Notebook on a designed minibinder against a LIM zinc-binding domain protein

The target was a LIM zinc-binding domain-containing protein from Bilateria, a family whose small domains are held together by zinc bound to cysteine and histidine. The chosen face poses a mixed chemical problem. Exposed aromatic rings want to be covered by nonpolar side chains, yet lysines, arginines and an aspartate sit among them and need partners of opposite charge. Stretches of exposed backbone also offer hydrogen bonds to a binder that can lie alongside them. A good binder has to meet all three demands at once. Everything below, structures and outcomes alike, is a model's computed view of the interface and not a laboratory measurement.

The target chain: MKEQYDCSKKMEHKGSSWHENCFTCNRCQQPIGTRSFVLKDGSNYCLPCYEKQFALQCVHCKKPITTGGVNYRDQPWHKECFVCISCKQQLAGQRFTSRDDFAYCLDCFCNLFAKKCASCTTPISGLGGSKYISFEQRQWHNDCFNCKRCCVSLVGRGFLTCRDDILCPDCGKDF

The 65-residue starting binder: MYIEKKEYRFKLGDEIISIILRIEYDKNGNILEISLTIKREKNGITYYMVGEYPFYIPIEELEEF

Modelled complex:
Amino acid sequence: MKEQYDCSKKMEHKGSSWHENCFTCNRCQQPIGTRSFVLKDGSNYCLPCYEKQFALQCVHCKKPITTGGVNYRDQPWHKECFVCISCKQQLAGQRFTSRDDFAYCLDCFCNLFAKKCASCTTPISGLGGSKYISFEQRQWHNDCFNCKRCCVSLVGRGFLTCRDDILCPDCGKDF
Amino acid sequence: MYIEKKEYRFKLGDEIISIILRIEYDKNGNILEISLTIKREKNGITYYMVGEYPFYIPIEELEEF
Repeated sequence: MKEQYDCSKKMEHKGSSWHENCFTCNRCQQPIGTRSFVLKDGSNYCLPCYEKQFALQCVHCKKPITTGGVNYRDQPWHKECFVCISCKQQLAGQRFTSRDDFAYCLDCFCNLFAKKCASCTTPISGLGGSKYISFEQRQWHNDCFNCKRCCVSLVGRGFLTCRDDILCPDCGKDF
Repeated sequence: MYIEKKEYRFKLGDEIISIILRIEYDKNGNILEISLTIKREKNGITYYMVGEYPFYIPIEELEEF
């Protein structure tokens, strides 16, 4: 027994079939026909109505996001609008961090905010999970915390000071 | 950025032991660093000992759509 339809013509798309008068935009109620459309949450939309109803606006530039974007803290951005505040490099597809409500690429964050080793003067980055030594207002890489005189490691050991120098007990006692 | 220091002193036999806590904050009051120094004074000589501290950067990634 043939199936009867209320619509005038059967339509097919992506392995599915609709009657022509039943294949309508959920927003404007017009037949979609062979025009481009979007299926969203079980409803069909013609392309113009989809853009009018669902186009997200970039929180930075306030313009519509028409092809792919990024979400940051539940807010939509164009990929090109979400950049490191320091170097302006795009952060989409990259690891980044934030401080004081600004986003930074990791290189800029380290250059601006990382502590500097008191011995070698290079940043203490911490990206490899490395540990550091902090004493008073100075910091050192683990491998840079050594006696000034004999270069023995002072990590996990007692030490003395002479002016700005750190010394093992043997060297510190011989002044 | 501002720094808070606390020192707790104890006499233990012929030694004076100080535990010195240093806390560094950013402008918003978030803690940037906590460090601990042990200071021992014995026979006119001052010895120090410090710990190792991890440094973590909170890594974020964007959700693309």

In the starting model, binder strand residues Y48 and V50 covered target F135 and F159, while binder E24 paired with target K115. Binder E33 hydrogen-bonded to target Y132 and S134. Further along, the binder's loop from E52 to L62 ran over target Y132, T97, R95 and F96, and its last strand, ending in F65, lay along target G69 and N71. One blemish was binder D26, close to target D100 and of the same charge. This design was the first running best.

The first mutant carried I57→L/E60→Q, both in the binder's long loop. It scored level with the running best, which was kept. L57 packed against target T97 and F109 just as I57 had. Q60 kept the backbone pairing with target F96 and the hydrogen bond to S98. Both mutations were close in size, and Q60 stayed polar, which probably explains the even result.

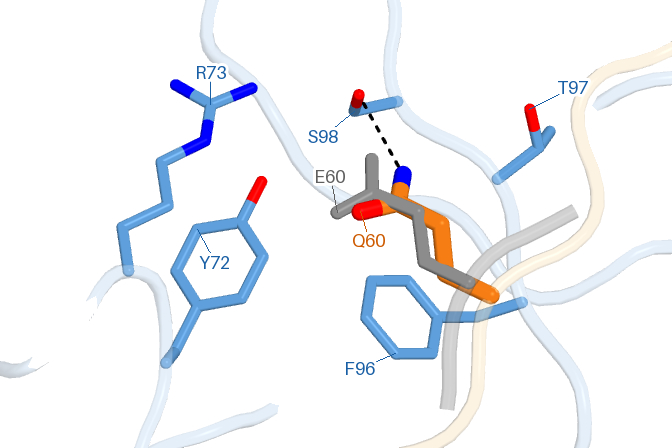
Binder mutation E60→Q, with the old side chain in gray, the new one in orange and target residues Y72, R73, F96, T97 and S98 in blue. These views use one predicted model apiece and draw its polar contacts as dashes; some don't hold up in repeat predictions, and the text doesn't count them.

Next came E33→D/T37→I, on a binder strand facing target Y132 to Q139. The modelled interface improved, and this mutant became the running best. E33 had hydrogen-bonded to target Y132 and S134; D33 kept both and added Q139. I37 packed on target F135, as T37 had. Nearby, I34 gained a backbone hydrogen bond to Y132 and S35 gained one to the backbone of S134, while R22 lost its bond to the backbone of E136. The shorter acid may suit this polar patch better, though the more nonpolar I37 could have contributed too.

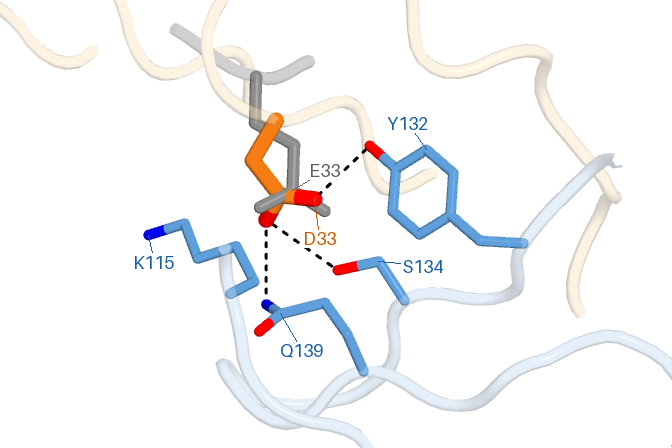
Binder mutation E33→D beside target residues K115, Y132, S134 and Q139.

S35→E/I45→V followed, on neighboring binder strands. The mutant ranked level, so the running best stayed. S35 had bonded to the backbone of target S134; E35 reached further, to S134 and the backbone of E136 and Q137, and touched F135. V45, like I45, made only slight contact with L160. The extra hydrogen bonds brought no predicted gain, perhaps because a charged side chain pays a price for leaving water.

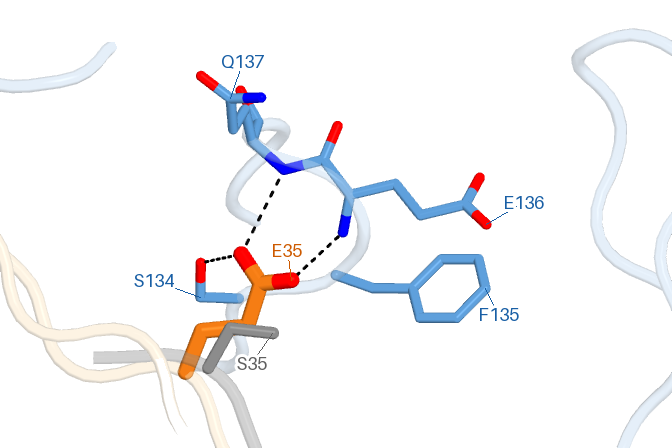
Binder mutation S35→E near target residues S134, F135, E136 and Q137.

In the E52→A/F55→L mutant, both changes fell in the loop over target Y132. It was expected to bind about as well as the running best, which was retained. E52 had hydrogen-bonded to target N142 and packed on K131, I133 and V155; A52 touched only K131. F55 had covered S125, G126 and Y132, whereas L55 kept Y132 alone. These losses look large for an even result, and the contacts do not explain it.

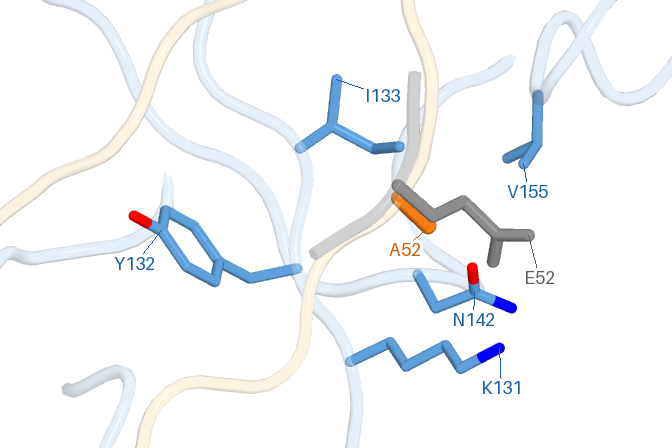
Binder mutation E52→A, with target residues K131, Y132, I133, N142 and V155.

I37→V/F65→H paired a strand position with the binder's last residue. No real change in rank resulted, and the running best was not replaced. V37 still packed on target F135. F65 had packed on L56, I65, G69, V70, N71 and P76; H65 gave up that packing, kept the backbone pairing with G69 and gained a hydrogen bond to N71. The surviving backbone pairing may be what matters most at this end.

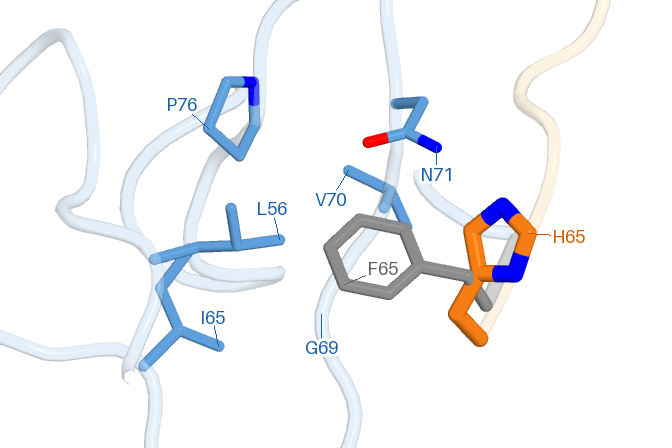
Binder mutation F65→H at target residues L56, I65, G69, V70, N71 and P76.

V50→A/L62→Y changed one residue facing target F135 and F159 and another in the far loop. This mutant ranked higher and became the running best. A50 kept F159 but gave up packing on I133, F135 and F145. Y62 still covered V70, Y72, A92 and F96, lost F82 and L91, and added a hydrogen bond to the backbone of G93. Binder E60 also gained a salt bridge with target R73. Tyrosine can cover nonpolar neighbors and hydrogen-bond as well, a plausible source of the gain, but the two mutations were not separated.

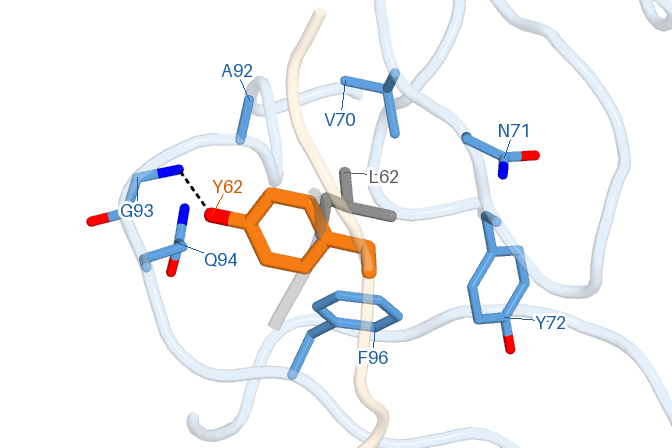
Binder mutation L62→Y among target residues V70, N71, Y72, A92, G93, Q94 and F96.

D33→E/E64→F restored the original acid at 33 and put a ring at 64. The mutant scored below the running best, which stayed in place. E33 formed a salt bridge with target K115 and packed on Y132, but lost the hydrogen bond to Y132. F64 exchanged E64's salt bridge with K79 for packing on V70, K79 and A92. Fresh contacts thus came at the cost of polar ones, and either mutation could have been responsible.

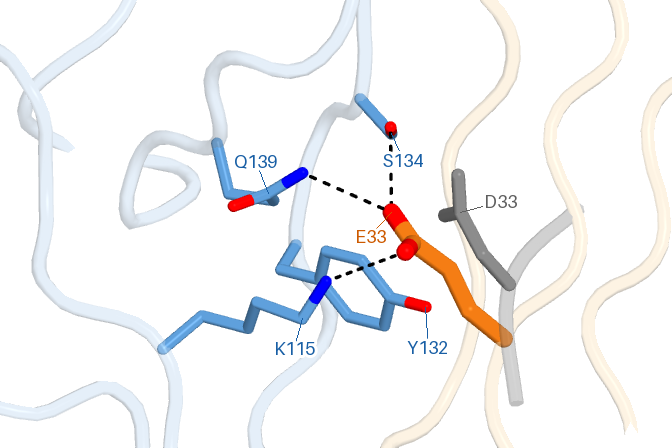
Binder mutation D33→E beside target residues K115, Y132, S134 and Q139.

I45→L/A50→R altered two positions on the same binder strand. The modelled interface deteriorated sharply, and the running best was kept. A50 had packed on target F159 and I45 had only grazed L160; for the mutant, the model could not place either residue with confidence. A long, charged arginine is a likely misfit where a small nonpolar side chain had faced aromatic rings, though I45→L was not tested apart from it.

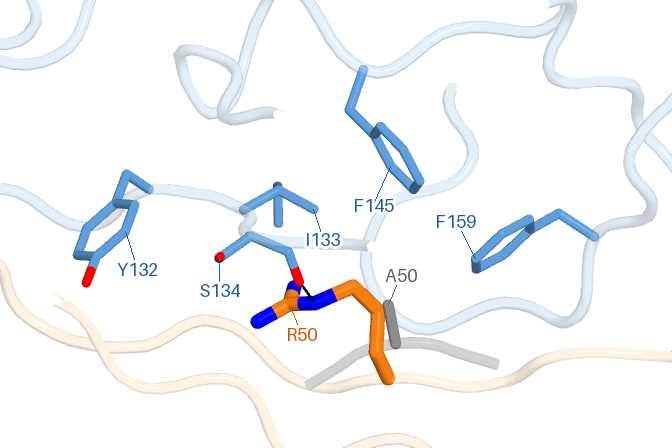
Binder mutation A50→R at target residues Y132, I133, S134, F145 and F159.

With G51→A/E64→L, one methyl group was added in the loop and a charge was removed from the last strand. The result was a tie, leaving the running best unchanged. A51 touched target Y132 and I133 only lightly, much as G51 had. L64 lost the salt bridge with K79 and packed on A92 instead, while Y62 gained hydrogen bonds to the backbone of L91 and Q94. Those gains may have offset the missing charge pair.

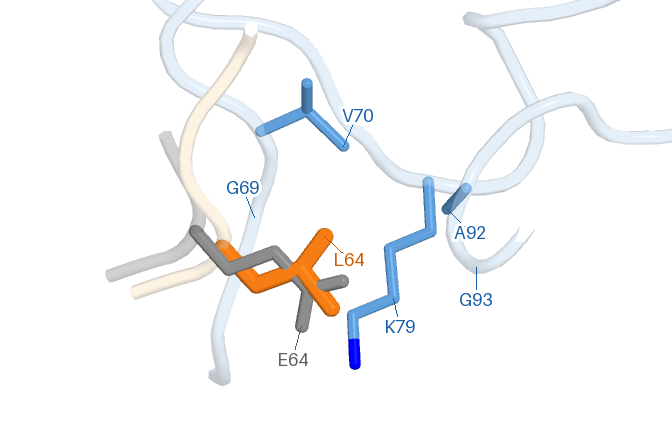
Binder mutation E64→L, with target residues G69, V70, K79, A92 and G93.

A50→F/E61→S again changed the position facing F159, this time to a large ring. The mutant was expected to be a much weaker binder, and the running best held. F50 packed on target I133, F145 and F159, more than A50 did, and S61 still only brushed Y72. Elsewhere, M49 lost R157, F55 lost S125 and D33 lost its packing on Q139. One inference is that the bulky ring displaced its surroundings.

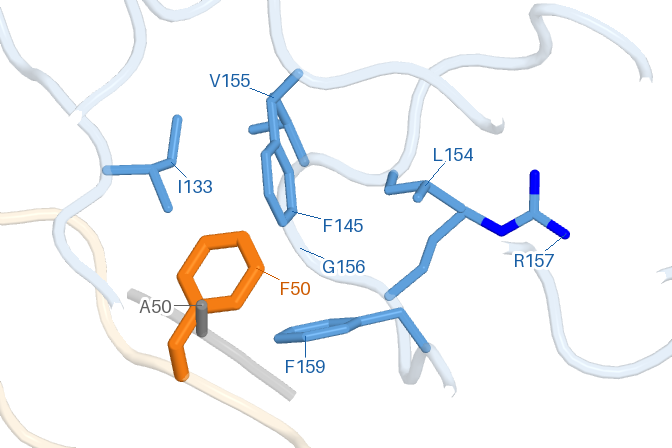
Binder mutation A50→F among target residues I133, F145, L154, V155, G156, R157 and F159.

R22→L/I34→S touched two adjacent binder strands. It ranked lower, so nothing was carried forward. R22 had hydrogen-bonded to and packed on target Q137; L22 only grazed E136. S34 lost the backbone hydrogen bond that I34 had made to Y132, and D33 lost its bonds to S134 and Q139. Leucine cannot replace arginine's hydrogen bond, which may be part of the cost, but the share of each mutation is unknown.

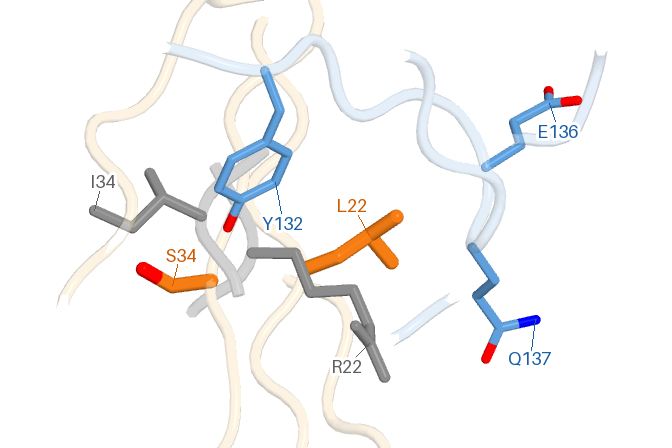
Binder mutations R22→L and I34→S near target residues Y132, E136 and Q137.

F55→A/P58→L trimmed a ring and replaced a proline in the loop. The mutant came out level, and the running best remained. F55 had packed on target S125 and Y132; A55 kept Y132 and gained a backbone pairing with S130. L58 held the same backbone hydrogen bond to T97 as P58. The new backbone pairing may have made up for the lost ring.

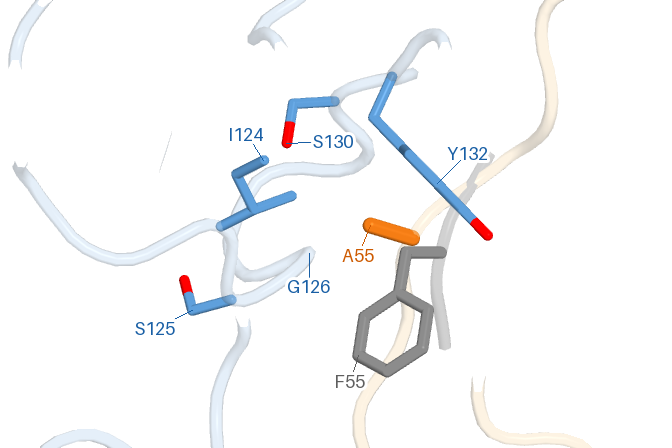
Binder mutation F55→A at target residues I124, S125, G126, S130 and Y132.

L32→E/F55→P put an acid on a strand and a proline in the loop. Its rank did not move, and the running best was retained. L32 had made only light contact with target K115 and Y132, whereas E32 formed a salt bridge with R99. P55 packed on I124, S125, G126 and Y132. The new charge pair gave no predicted advantage, perhaps because it was exposed to water.

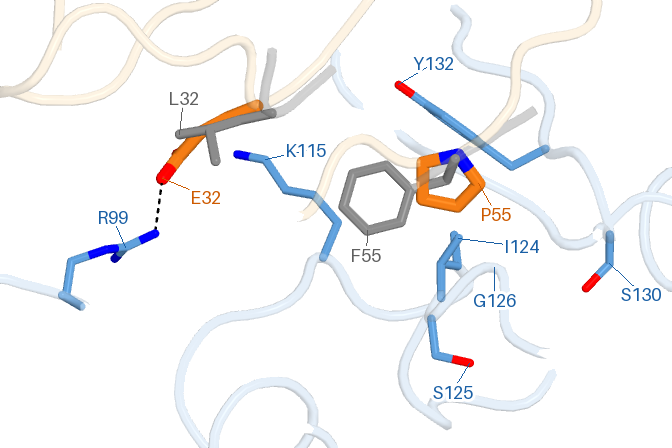
Binder mutations L32→E and F55→P, with target residues R99, K115, I124, S125, G126, S130 and Y132.

R22→Y/D33→E combined two positions on neighboring strands. The mutant scored far below the running best, which stayed. Y22 lost the hydrogen bond to target Q137 and only skimmed E136. E33 gained a salt bridge with K115 but lost its hydrogen bonds to S134 and Q139. I34 and S35 also lost their bonds to the backbone-lined strand at Y132 and S134. A single charge pair apparently could not repay so many lost polar contacts.

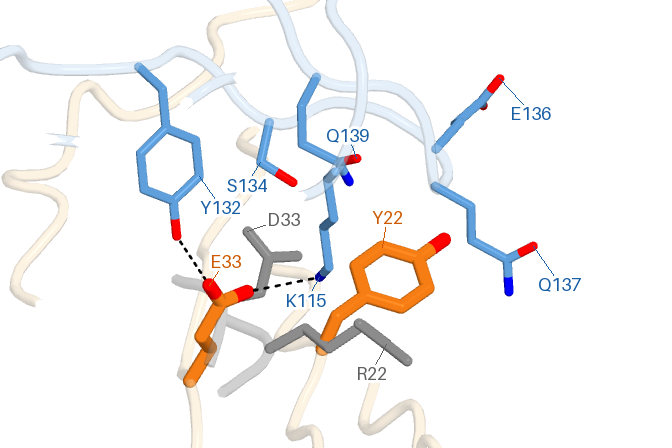
Binder mutations R22→Y and D33→E beside target residues K115, Y132, S134, E136, Q137 and Q139.

S35→A/I59→K removed a hydroxyl and added a positive charge. The outcome was a draw, and the running best was kept. A35 still packed on target S134 but lost the hydrogen bond to its backbone. K59 kept R95 and gave up L106, while I57 gained a backbone hydrogen bond to R95. K59 brought like charge near R95, yet no penalty was predicted, possibly because water screens it.

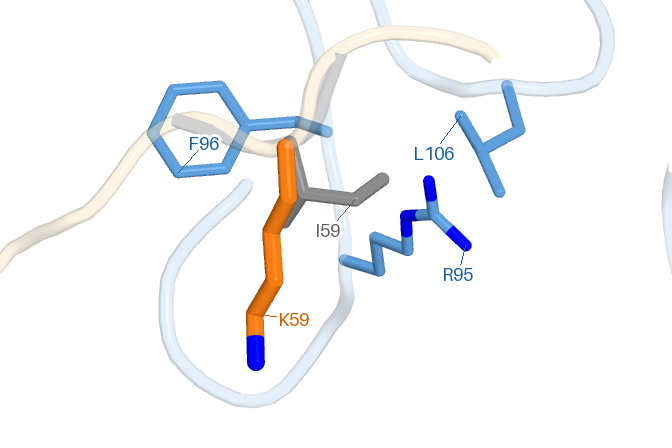
Binder mutation I59→K near target residues R95, F96 and L106.

F55→I/F65→I exchanged two rings for smaller nonpolar side chains. The modelled interface was neither better nor worse, so the running best stood. I55 packed on target I124, S125, G126 and Y132. I65 kept the backbone pairing with G69 and packed on G69, V70, N71 and P76, giving up L56, I65 and G68. Nonpolar character seems to have been enough at both places without aromaticity.

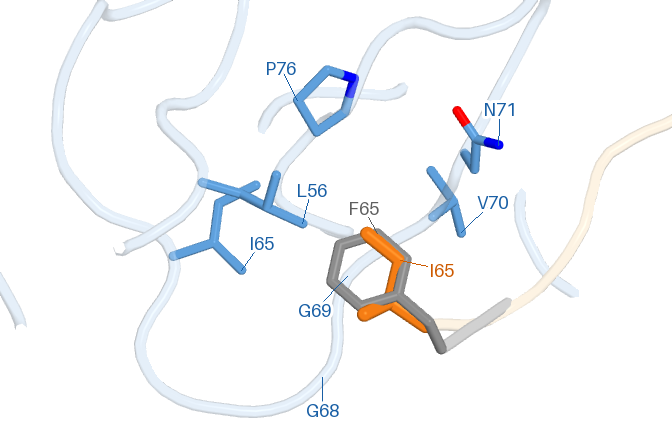
Binder mutation F65→I at target residues L56, I65, G68, G69, V70, N71 and P76.

E64→Q/F65→H altered the last two binder residues together. The mutant was predicted to perform on a par with the running best, which was not replaced. Q64 lost the salt bridge with target K79 and kept only light contacts. H65 lost the packing of F65 but held the backbone pairing with G69. That pairing may again have steadied this end.

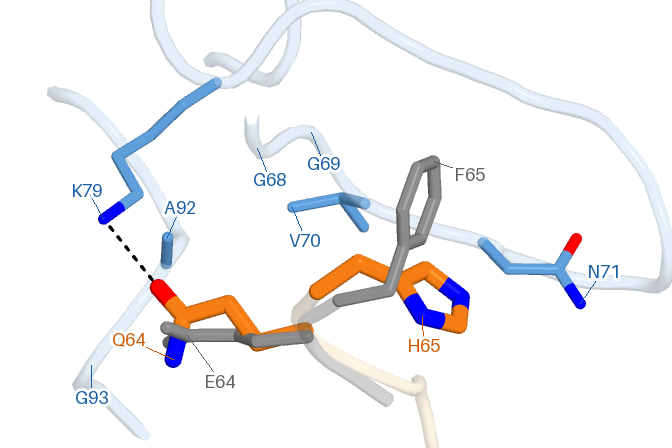
Binder mutations E64→Q and F65→H among target residues G68, G69, V70, N71, K79, A92 and G93.

D33→G/E61→V stripped one acid to a bare glycine and turned another into a nonpolar residue. The mutant ranked far lower, and the running best was kept. D33 had hydrogen-bonded to target Y132, S134 and Q139; G33 merely grazed Y132. V61 touched Y72 as lightly as E61 had. With no side chain to hydrogen-bond, glycine is the likelier cause, though E61→V was not tested alone.

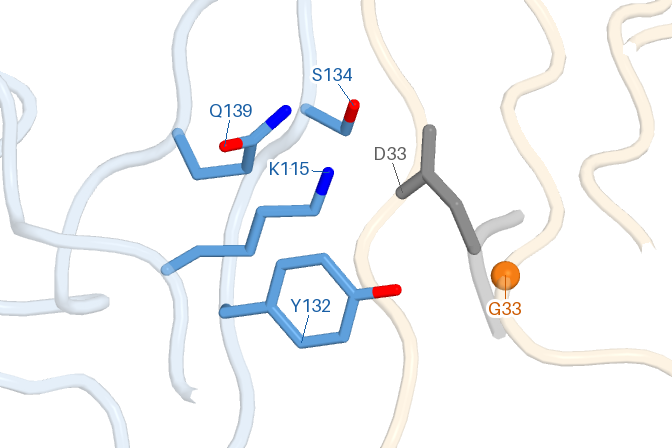
Binder mutation D33→G beside target residues K115, Y132, S134 and Q139.

M1→W/E60→W introduced two large aromatic rings. The mutant was expected to be a weaker binder, and the running best was left as it was. W1, like M1, had no steady contact with the target. E60 had held a salt bridge with R73 and hydrogen bonds to Y72 and S98; W60 lost them, keeping the backbone pairing with F96 and packing on F96, T97 and S98. Tryptophan cannot replace the acid's charge, a probable reason for the drop.

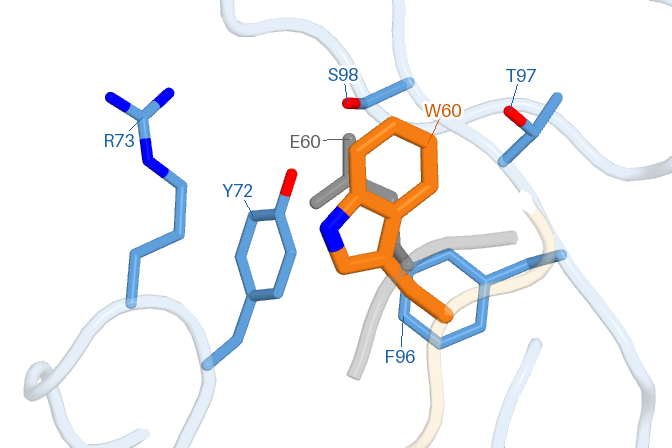
Binder mutation E60→W at target residues Y72, R73, F96, T97 and S98.

The overall best was therefore the mutant that united E33→D, T37→I, V50→A and L62→Y, and it ranked above the starting design.

The final binder: MYIEKKEYRFKLGDEIISIILRIEYDKNGNILDISLIIKREKNGITYYMAGEYPFYIPIEEYEEF

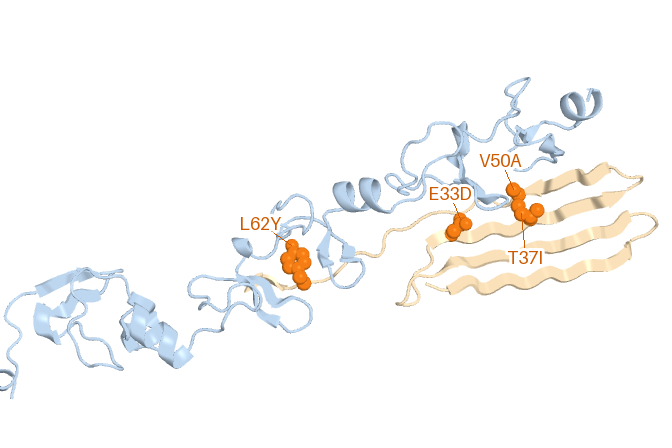
The whole final complex, with the target in pale blue, the binder in pale orange and the side chains that differ from the start as orange spheres.

For this target, the predictions favor a binder that meets the strand from Y132 to Q139 with well-placed polar groups. Position 33 carries much of that work and seems to need a short acid: aspartate arrived in an improved mutant, while glutamate and glycine appeared only in poorer ones once it was there. Arginine at 22, near target Q137, and isoleucine at 34, through its backbone bond to Y132, also look worth keeping, although their replacements were always tested in pairs.

Against F159, position 50 is best kept small and nonpolar. Alanine came in with a gain, while arginine and phenylalanine each appeared in a mutant that fell sharply. At 62, tyrosine suits a pocket that offers both nonpolar surface and backbone, but it was tried only once, alongside V50→A. Position 60 favors a polar side chain near target R73 and S98: glutamine held level in the starting design, and tryptophan came with a loss.

Other positions were forgiving. Position 55 accepted leucine, alanine, proline and isoleucine, and 65 accepted histidine and isoleucine while its backbone stayed paired with G69. At 64, leucine and glutamine held level without the salt bridge to K79; phenylalanine appeared in a poorer mutant, but together with D33→E. Position 61 remains unsettled, since both of its mutations came with suspect partners. The main things to avoid are bulk or charge at 50, losing the short acid at 33, and trading several hydrogen bonds for one new contact.